A binder for this site on the inorganic pyrophosphatase of Propionibacterium freudenreichii faced two kinds of chemistry: a hydrophobic surface of strands and helices, and neighbouring loops rich in charged side chains. Structures and outcomes alike were computed rather than measured, with each effect drawn from a comparison of predicted interfaces.

The target sequence was: MGDKGFNTSFEGPLFRELLSRPVRLDRPKGSRHPRFPSIVYPVDYGYVDLKSVDGEGLDVFVGTLPEHRVTGVILCLDLMKQELEPKVLISCTSEEIGIVRNFLEQELHMLVWSSSDAA

The starting minibinder, 90 residues long, was: MSILEAILPLFFSMLEAVINSPPYKKDGKVEIKLKNPPKNMTEEDWEKLFKLYEKYKKNGKLSKKDMEKFDKLLLKIIRRRKKKNKKDRI

Computed backbone of the complex, before any changes:
């Protein structure tokens, strides 16, 4: 870990708010998208309403690690909507992060950039 | 500023792809002109993001003021997401 430039740690006020608030798990693992039933979610998916962004939801994937912590961040460009969407990976293993990336890229046709500190 | 520290490099990797890549299609269905802003960003905000990237590329870092500018852009992106209809959210 360098002590110059950017720190890839996922600890801070916004991430603490994200982790302290309930996840609204509207797309649990194995569930289908309500309008596009061929889309099956491979990892628990939902959102967290954040007071620091006027209660707007921030999308999250929730994995199976025992500790409740951020293990990654994803930036998506949704090619169909042409919208830029951040998503946060909570408690995702390295394997789950790979599964999520593949899902977003191959099934949802997004351009995906990610950073993670999962082992 | 932990979320800023985690997300900022992702934005710059995206901008680097925009600068260094031709427009492309995915699966023949979508033609992307990456120099145009995403629909949840204004052209002004897109230009500000490129200016922050250029400062980072030139100086190897961003000042505290420039990190605050990036924080404001990120909040706008989150707030301007397309309609929050649960049925349409992906």
């Amino acid at each position: 870990m360098g002590d110059k430039g950017f720190n890839t740690s996922f600890e801070g006020p916004l991430f603490r708010e994200l982790l302290s608030r309930p996840v609204r798990l509207d797309r649990p693992k194995g569930s289908r998208h309500p309008r596009f039933p061929s889309i099956v979610y491979p990892v628990d998916y939902g959102y967290v309403d954040l007071k620091s962004v006027d209660g707007e939801g921030l999308d999250v994937f929730v994995g199976t690690l025992p500790e409740h912590r951020v293990t990654g961040v994803i930036l998506c460009l949704d090619l169909m909507k042409q919208e830029l969407e951040p998503k946060v990976l909570i408690s995702c293993t390295s394997e789950e992060i790979g599964i999520v990336r593949n899902f977003l890229e191959q099934e949802l046709h997004m351009l995906v950039w990610s950073s993670s500190d999962a082992a | 500023m932990s979320i800023l520290e985690a997300i900022l490099p992702l934005f710059f990797s995206m901008l680097e792809a925009v600068i260094n890549s031709p427009p492309y299609k995915k699966d023949g269905k979508v033609e992307i002109k990456l120099k145009n802003p995403p629909k949840n960003m204004t052209e002004e905000d897109w230009e500000k993001l490129f200016k922050l990237y250029e400062k980072y590329k030139k100086n190897g870092k961003l000042s505290k003021k420039d990190m605050e500018k990036f924080d404001k852009l990120l909040l706008k992106i989150i707030r301007r997401r397309k309609k929050k209809n649960k049925k349409d959210r992906i």

The binder met the target through its first and third helices, its loops and its C-terminal tail. Each trial edited the working design, meaning the best one so far.

## Trial 1: L74A+K82N

Both edits fell in the third helix, where Leu74 had no steady target partner and Lys82 grazed target Glu83. What the pair produced was weaker predicted binding, and it was dropped.

Ala74 also lacked a partner, Asn82 brushed target Glu56, and binder Ile3, Ile7 and Leu75 lost hydrophobic contacts. The binder may have sat less snugly, though neither edit could be singled out.

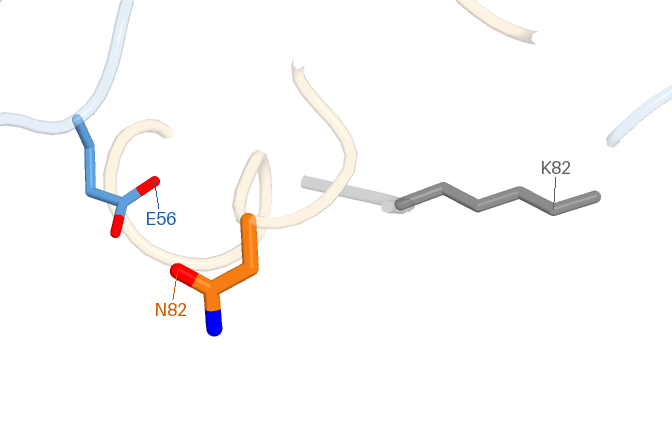
K82N near target Glu56, with the old binder laid onto the new pose, the old side chain gray, the new one orange and the target blue. Here and below, any dashes link polar atoms that lie close in one sampled model; the text follows the consensus of the predictions, so the two can differ.

## Trial 2: M14L+K26A

Met14, in the first helix, lay against target Leu75, Leu84 and Trp113, while binder loop residue Lys26 met target Leu79 and His109. These edits greatly weakened predicted affinity and were discarded.

The variant could not be placed reliably. Branched leucine may have fitted less well than flexible methionine, but removing the lysine could also have been responsible.

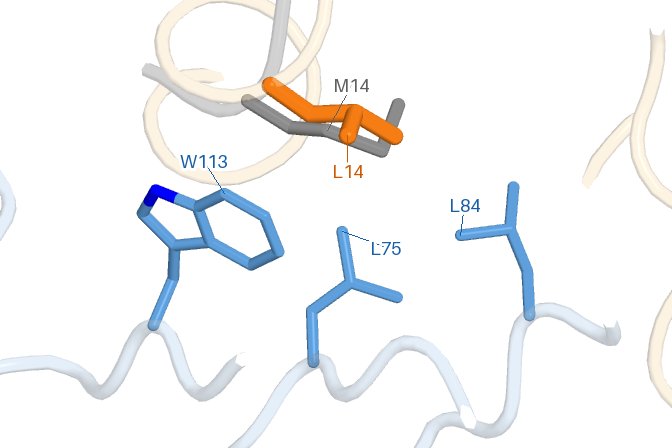
M14L with target Leu75, Leu84 and Trp113.

## Trial 3: I3L+I90V

Ile3, in the first helix, touched target Leu14 and Phe15. At the tail's tip, Ile90 touched target His33, Phe36 and Leu108, its backbone hydrogen-bonding to target Tyr45 and Lys87. The model indicated a stronger interface, and this variant became the working design.

Leu3 added target Val73 to its partners. Val90 kept the backbone bonds and settled against target Leu108 and Met110. A better hydrophobic fit at either end could explain the gain.

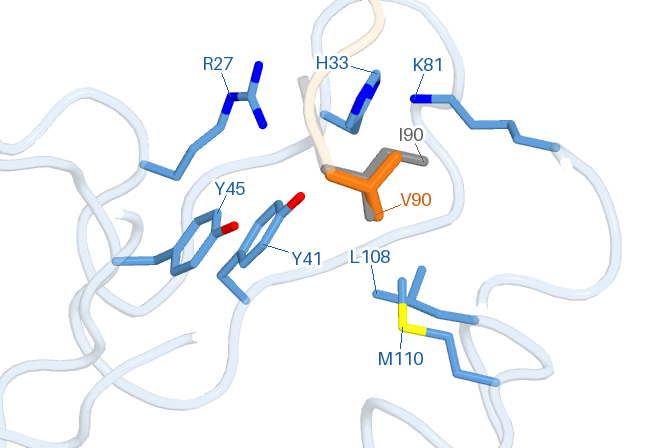
I90V with target residues including His33, Tyr45, Leu108 and Met110.

## Trial 4: L10S

Leu10, in the first helix, rested on target strand residues Val73, Ile74, Leu75, Trp113 and Ser114. What L10S produced was far weaker predicted binding, so leucine stayed.

Ser10 only skimmed target Trp113, the binder shifted, and its Leu3 lost its hydrophobic partners. A small polar side chain probably could not fill the space through which leucine anchored the helix.

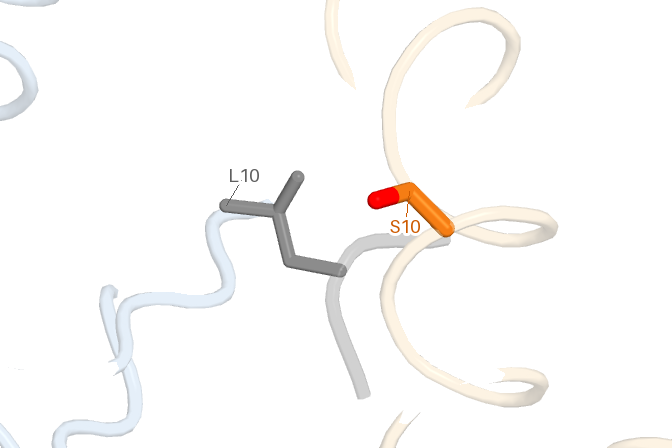
L10S, with the old binder laid onto the new pose.

## Trial 5: N40D

Asn40, in a binder loop, touched target Glu83 and hydrogen-bonded to the backbone of target Leu84. The edit sharply lowered predicted affinity and was rejected.

No dependable binding arrangement emerged. Aspartate resembles asparagine in shape but lacks its hydrogen-donating amide, so it probably broke the bond while placing a negative charge beside target Glu83.

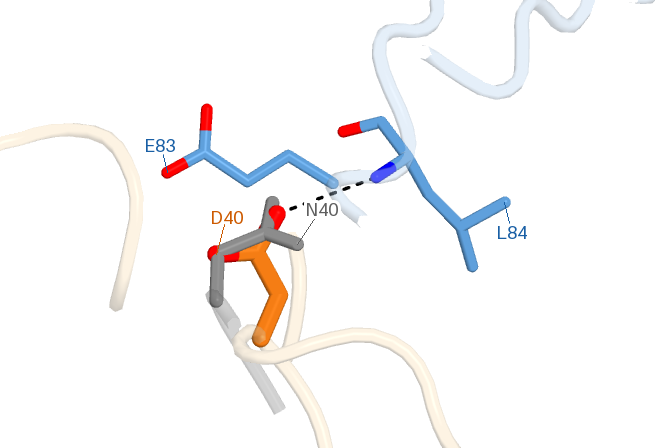
N40D with target Glu83 and Leu84.

## Trial 6: A6M

Ala6, in the first helix, touched target Phe10 and Val73. According to the model, A6M strengthened the interface, and it joined I3L+I90V in the working design.

Met6 lay across target Gly72, Val73 and Ser116. Binder Ser2, Met67 and Leu75 gained contacts with target Glu11, Phe10 and Ser52, respectively. The longer, flexible side chain likely covered strand surface beyond alanine's reach.

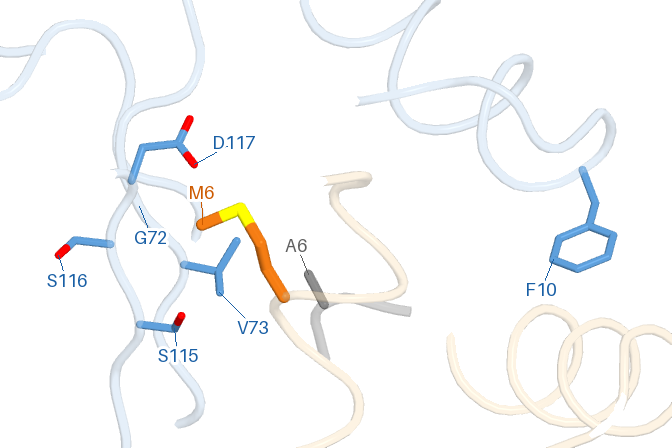
A6M with target residues including Phe10, Gly72, Val73 and Ser116.

## Trial 7: L3I

Binder Leu3 now touched target Phe15 and Val70, with a backbone hydrogen bond to target Glu11. Restoring isoleucine produced essentially unaltered predicted binding, and the working design kept leucine.

Ile3 preserved those contacts and added target Leu18. Either isomer seemed to suit this patch. That hinted that I90V had mattered in trial 3, although A6M had since changed the surroundings.

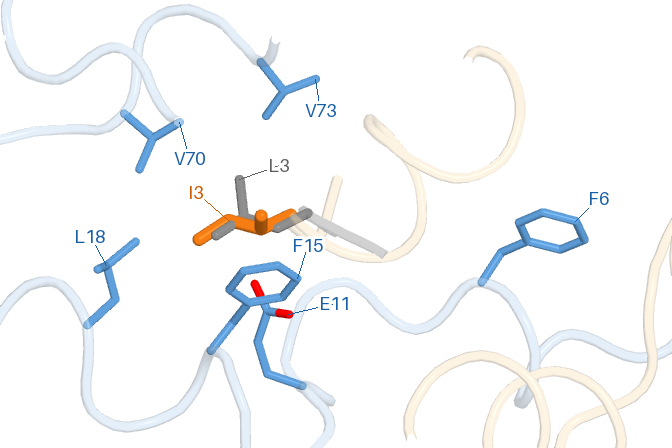
L3I with target residues including Glu11, Phe15, Leu18 and Val70.

## Trial 8: K82R

Lys82, in the third helix, formed a salt bridge with target Asp54. K82R weakened predicted affinity and was set aside.

Arg82 bridged to target Asp59 instead and lay along target Glu56 and Gly57. Binder Arg79 took over target Asp54 but left target Val53, and binder Leu75 left target Ser52. Despite the conserved charge, the bulkier group apparently rearranged its neighbours at a net cost.

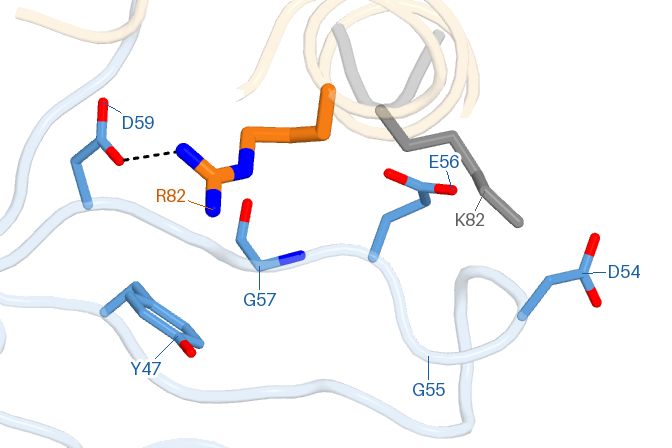
K82R with target residues including Asp54, Glu56, Gly57 and Asp59.

## Trial 9: A17S+R79E

Ala17, in the first helix, grazed target Trp113. Arg79, in the third, touched target Val53 and hydrogen-bonded to the backbone of target Ser52. The modelled interface weakened, and neither edit was kept.

Ser17 stayed at the fringe of target Trp113, while Glu79 lost the hydrogen bond and scarcely reached target Val53 and Asp54. An acid facing an acidic loop was a plausible cause, but this pair alone could not establish it.

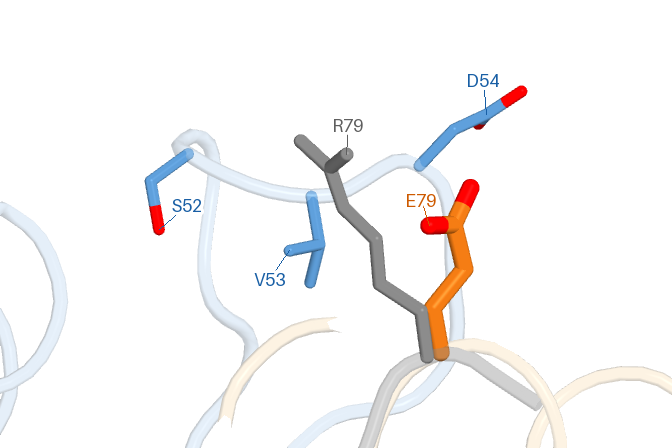
R79E with target Ser52, Val53 and Asp54.

## Trial 10: R79E

Binder Arg79, the partner of target Ser52 and Val53, was next replaced on its own. What R79E produced was much weaker predicted binding, so arginine remained.

Glu79 again made only glancing contacts. The binder shifted, and its Met6 left target Gly72 and Val73. The lost hydrogen bond and repulsion from target Asp54 were likely causes. The contacts did not explain why the loss had been milder alongside A17S.

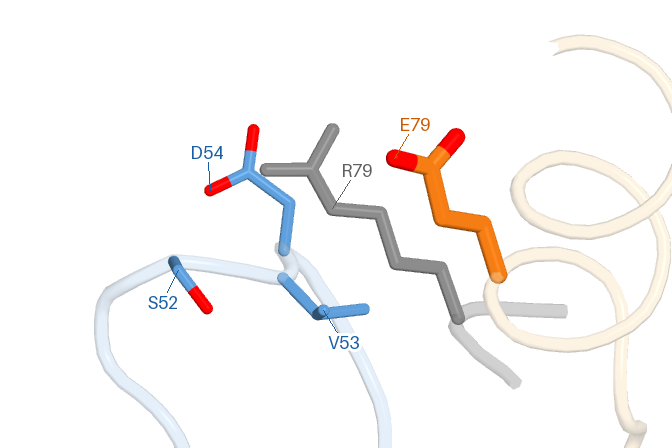
R79E alone, beside target Ser52, Val53 and Asp54.

## Trial 11: K64E+K87D

Lys64, in the third helix, touched target Phe10, and the tail's Lys87 hydrogen-bonded through its backbone to target His33. The two charge reversals left predicted affinity about as it was and were not adopted.

Glu64 still touched target Phe10, while Asp87 only brushed target His33, Pro34 and Arg35. Neither lysine had formed a salt bridge with the target, which may explain the tolerance.

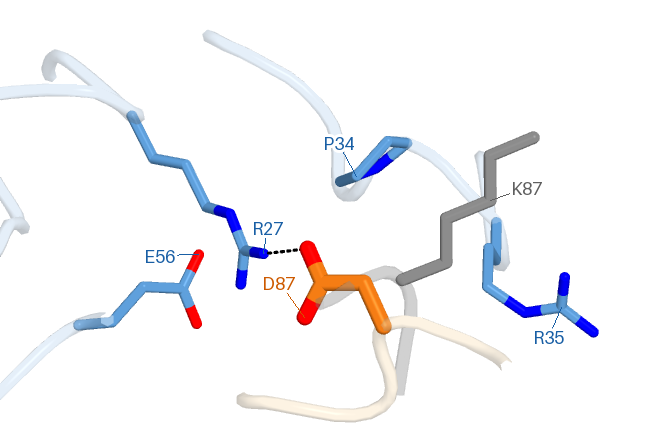
K87D with target Arg27, Pro34, Arg35 and Glu56.

## Trial 12: L4R

Leu4, in the first helix, rested against target Phe10. In the model, L4R severely weakened the interface, and it was discarded.

Arg4 made marginal contact with target Thr8 and Phe10. Binder Leu3 gained that ring as a partner, but binder Met67 lost it, and binder Ser13 left target Trp113. A charged group probably disturbed the hydrophobic cluster around the phenylalanine.

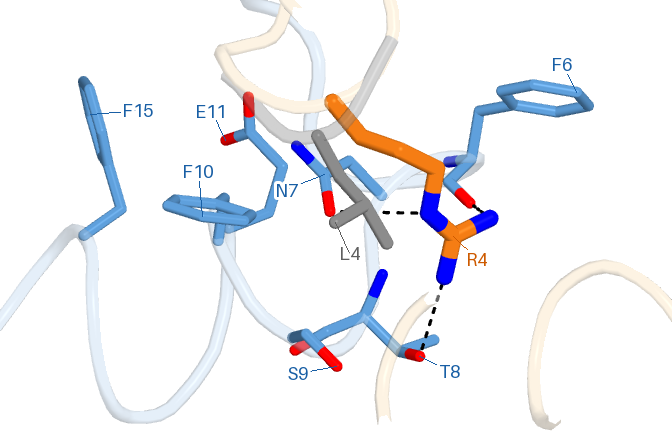
L4R with target residues including Thr8, Phe10 and Phe15.

## Trial 13: K82R+K84R

Binder Lys82 and Lys84, the latter in the tail, formed salt bridges with target Asp54 and Glu83, respectively. The two arginines produced weaker predicted binding, and both lysines stayed.

Arg82 had no steady partner. Arg84 kept its bridge but approached the like charge of target Lys81. Because K82R had been unfavorable alone, it could account for the loss without any harm from K84R.

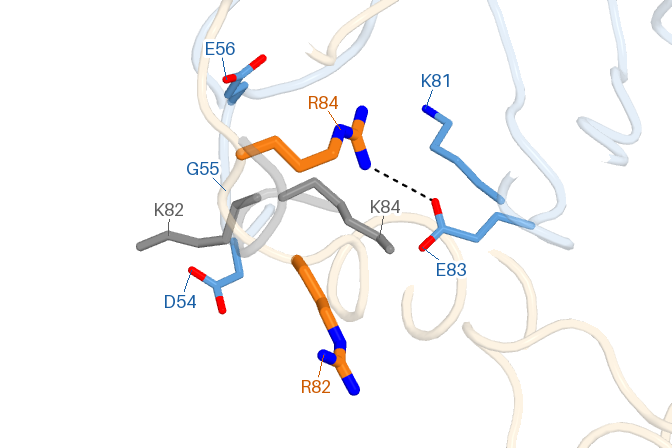
K82R+K84R with target residues including Asp54, Lys81 and Glu83.

## Trial 14: I77D

Ile77, in the third helix, lay against target Leu84. I77D greatly reduced predicted affinity and was rejected.

The model found no trustworthy placement for the variant. Binder Phe11 and Met14 also surrounded that target leucine in the working design, so aspartate probably brought a charge into a hydrophobic cluster, where shedding its water would be costly.

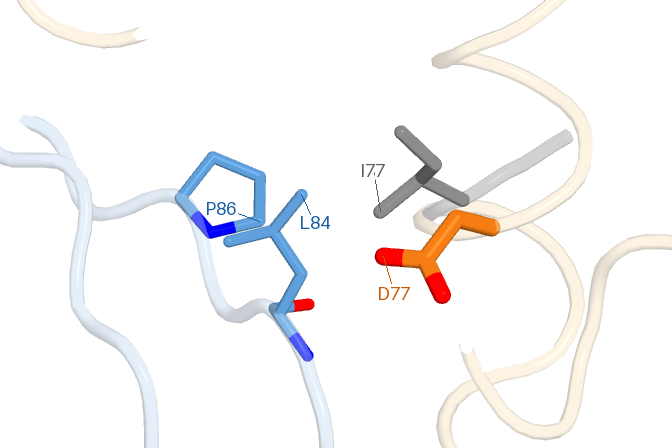
I77D with target Leu84 and Pro86, the variant laid onto the earlier design's pose.

## Trial 15: R81E+K82R

In the third helix, Arg81 formed a salt bridge with target Asp59 and touched target Glu85, while binder Lys82 paired with target Asp54. The model showed a far weaker interface, and the pair was dropped.

Glu81 had no lasting target contact, and Arg82 only grazed target Gly55. The loss exceeded that of K82R alone, suggesting an added penalty for placing glutamate among the target's acids.

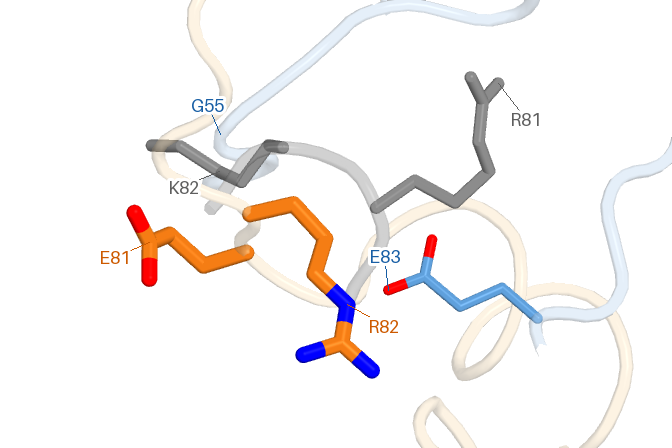
R81E+K82R with target Gly55 and Glu83, the old binder laid onto the new pose.

## Trial 16: D71E

Asp71, in the third helix, lay just within reach of target Leu14. What D71E produced was nearly unaltered predicted binding, and the working design stood.

The longer Glu71 reached target Phe10 and Gly12, while binder Leu75 lost target Ser52. These changes may have cancelled, or simply mattered little.

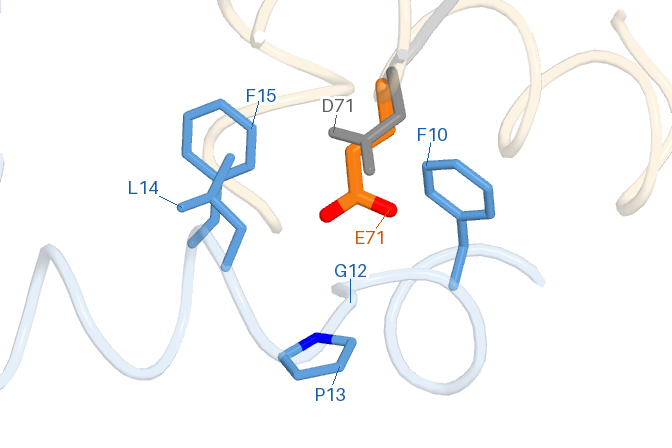
D71E with target residues including Phe10, Gly12 and Leu14.

## What the predictions favored

The best design carried I3L+A6M+I90V and was predicted to bind far better than the start, through a confidently modelled interface.

Its sequence was: MSLLEMILPLFFSMLEAVINSPPYKKDGKVEIKLKNPPKNMTEEDWEKLFKLYEKYKKNGKLSKKDMEKFDKLLLKIIRRRKKKNKKDRV

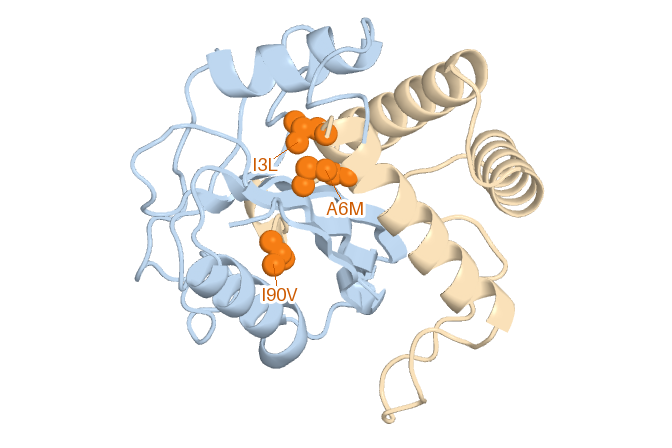
The whole final complex, with the target pale blue, the binder pale orange and the side chains that differ from the start as orange spheres.

On the hydrophobic surface, the predictions favored substantial nonpolar binder side chains: Met6 and Leu10 over the strands around target Val73, Leu4 on target Phe10, and Ile77 on target Leu84. Binder position 3 accepted leucine or isoleucine. Binder Met14 and Val90 also occupied hydrophobic sites, though neither position was edited alone.

On the polar surface, they favored binder Asn40 and Arg79 as hydrogen-bond donors to the target backbone, with binder Arg81 facing target Asp59 and binder Lys82 facing target Asp54. The tail's Asp88 and Arg89 made further salt bridges whose importance went untested.

The predictions argued against serine at binder position 10, arginine at 4, and acids at 40, 77, 79 and probably 81. Even lysine to arginine was unfavorable at 82, whereas acids were tolerated at 71 and, together, at 64 and 87. The favored binder kept its hydrophobic anchors uncharged and met the target's acidic loop with positive side chains of suitable shape and reach.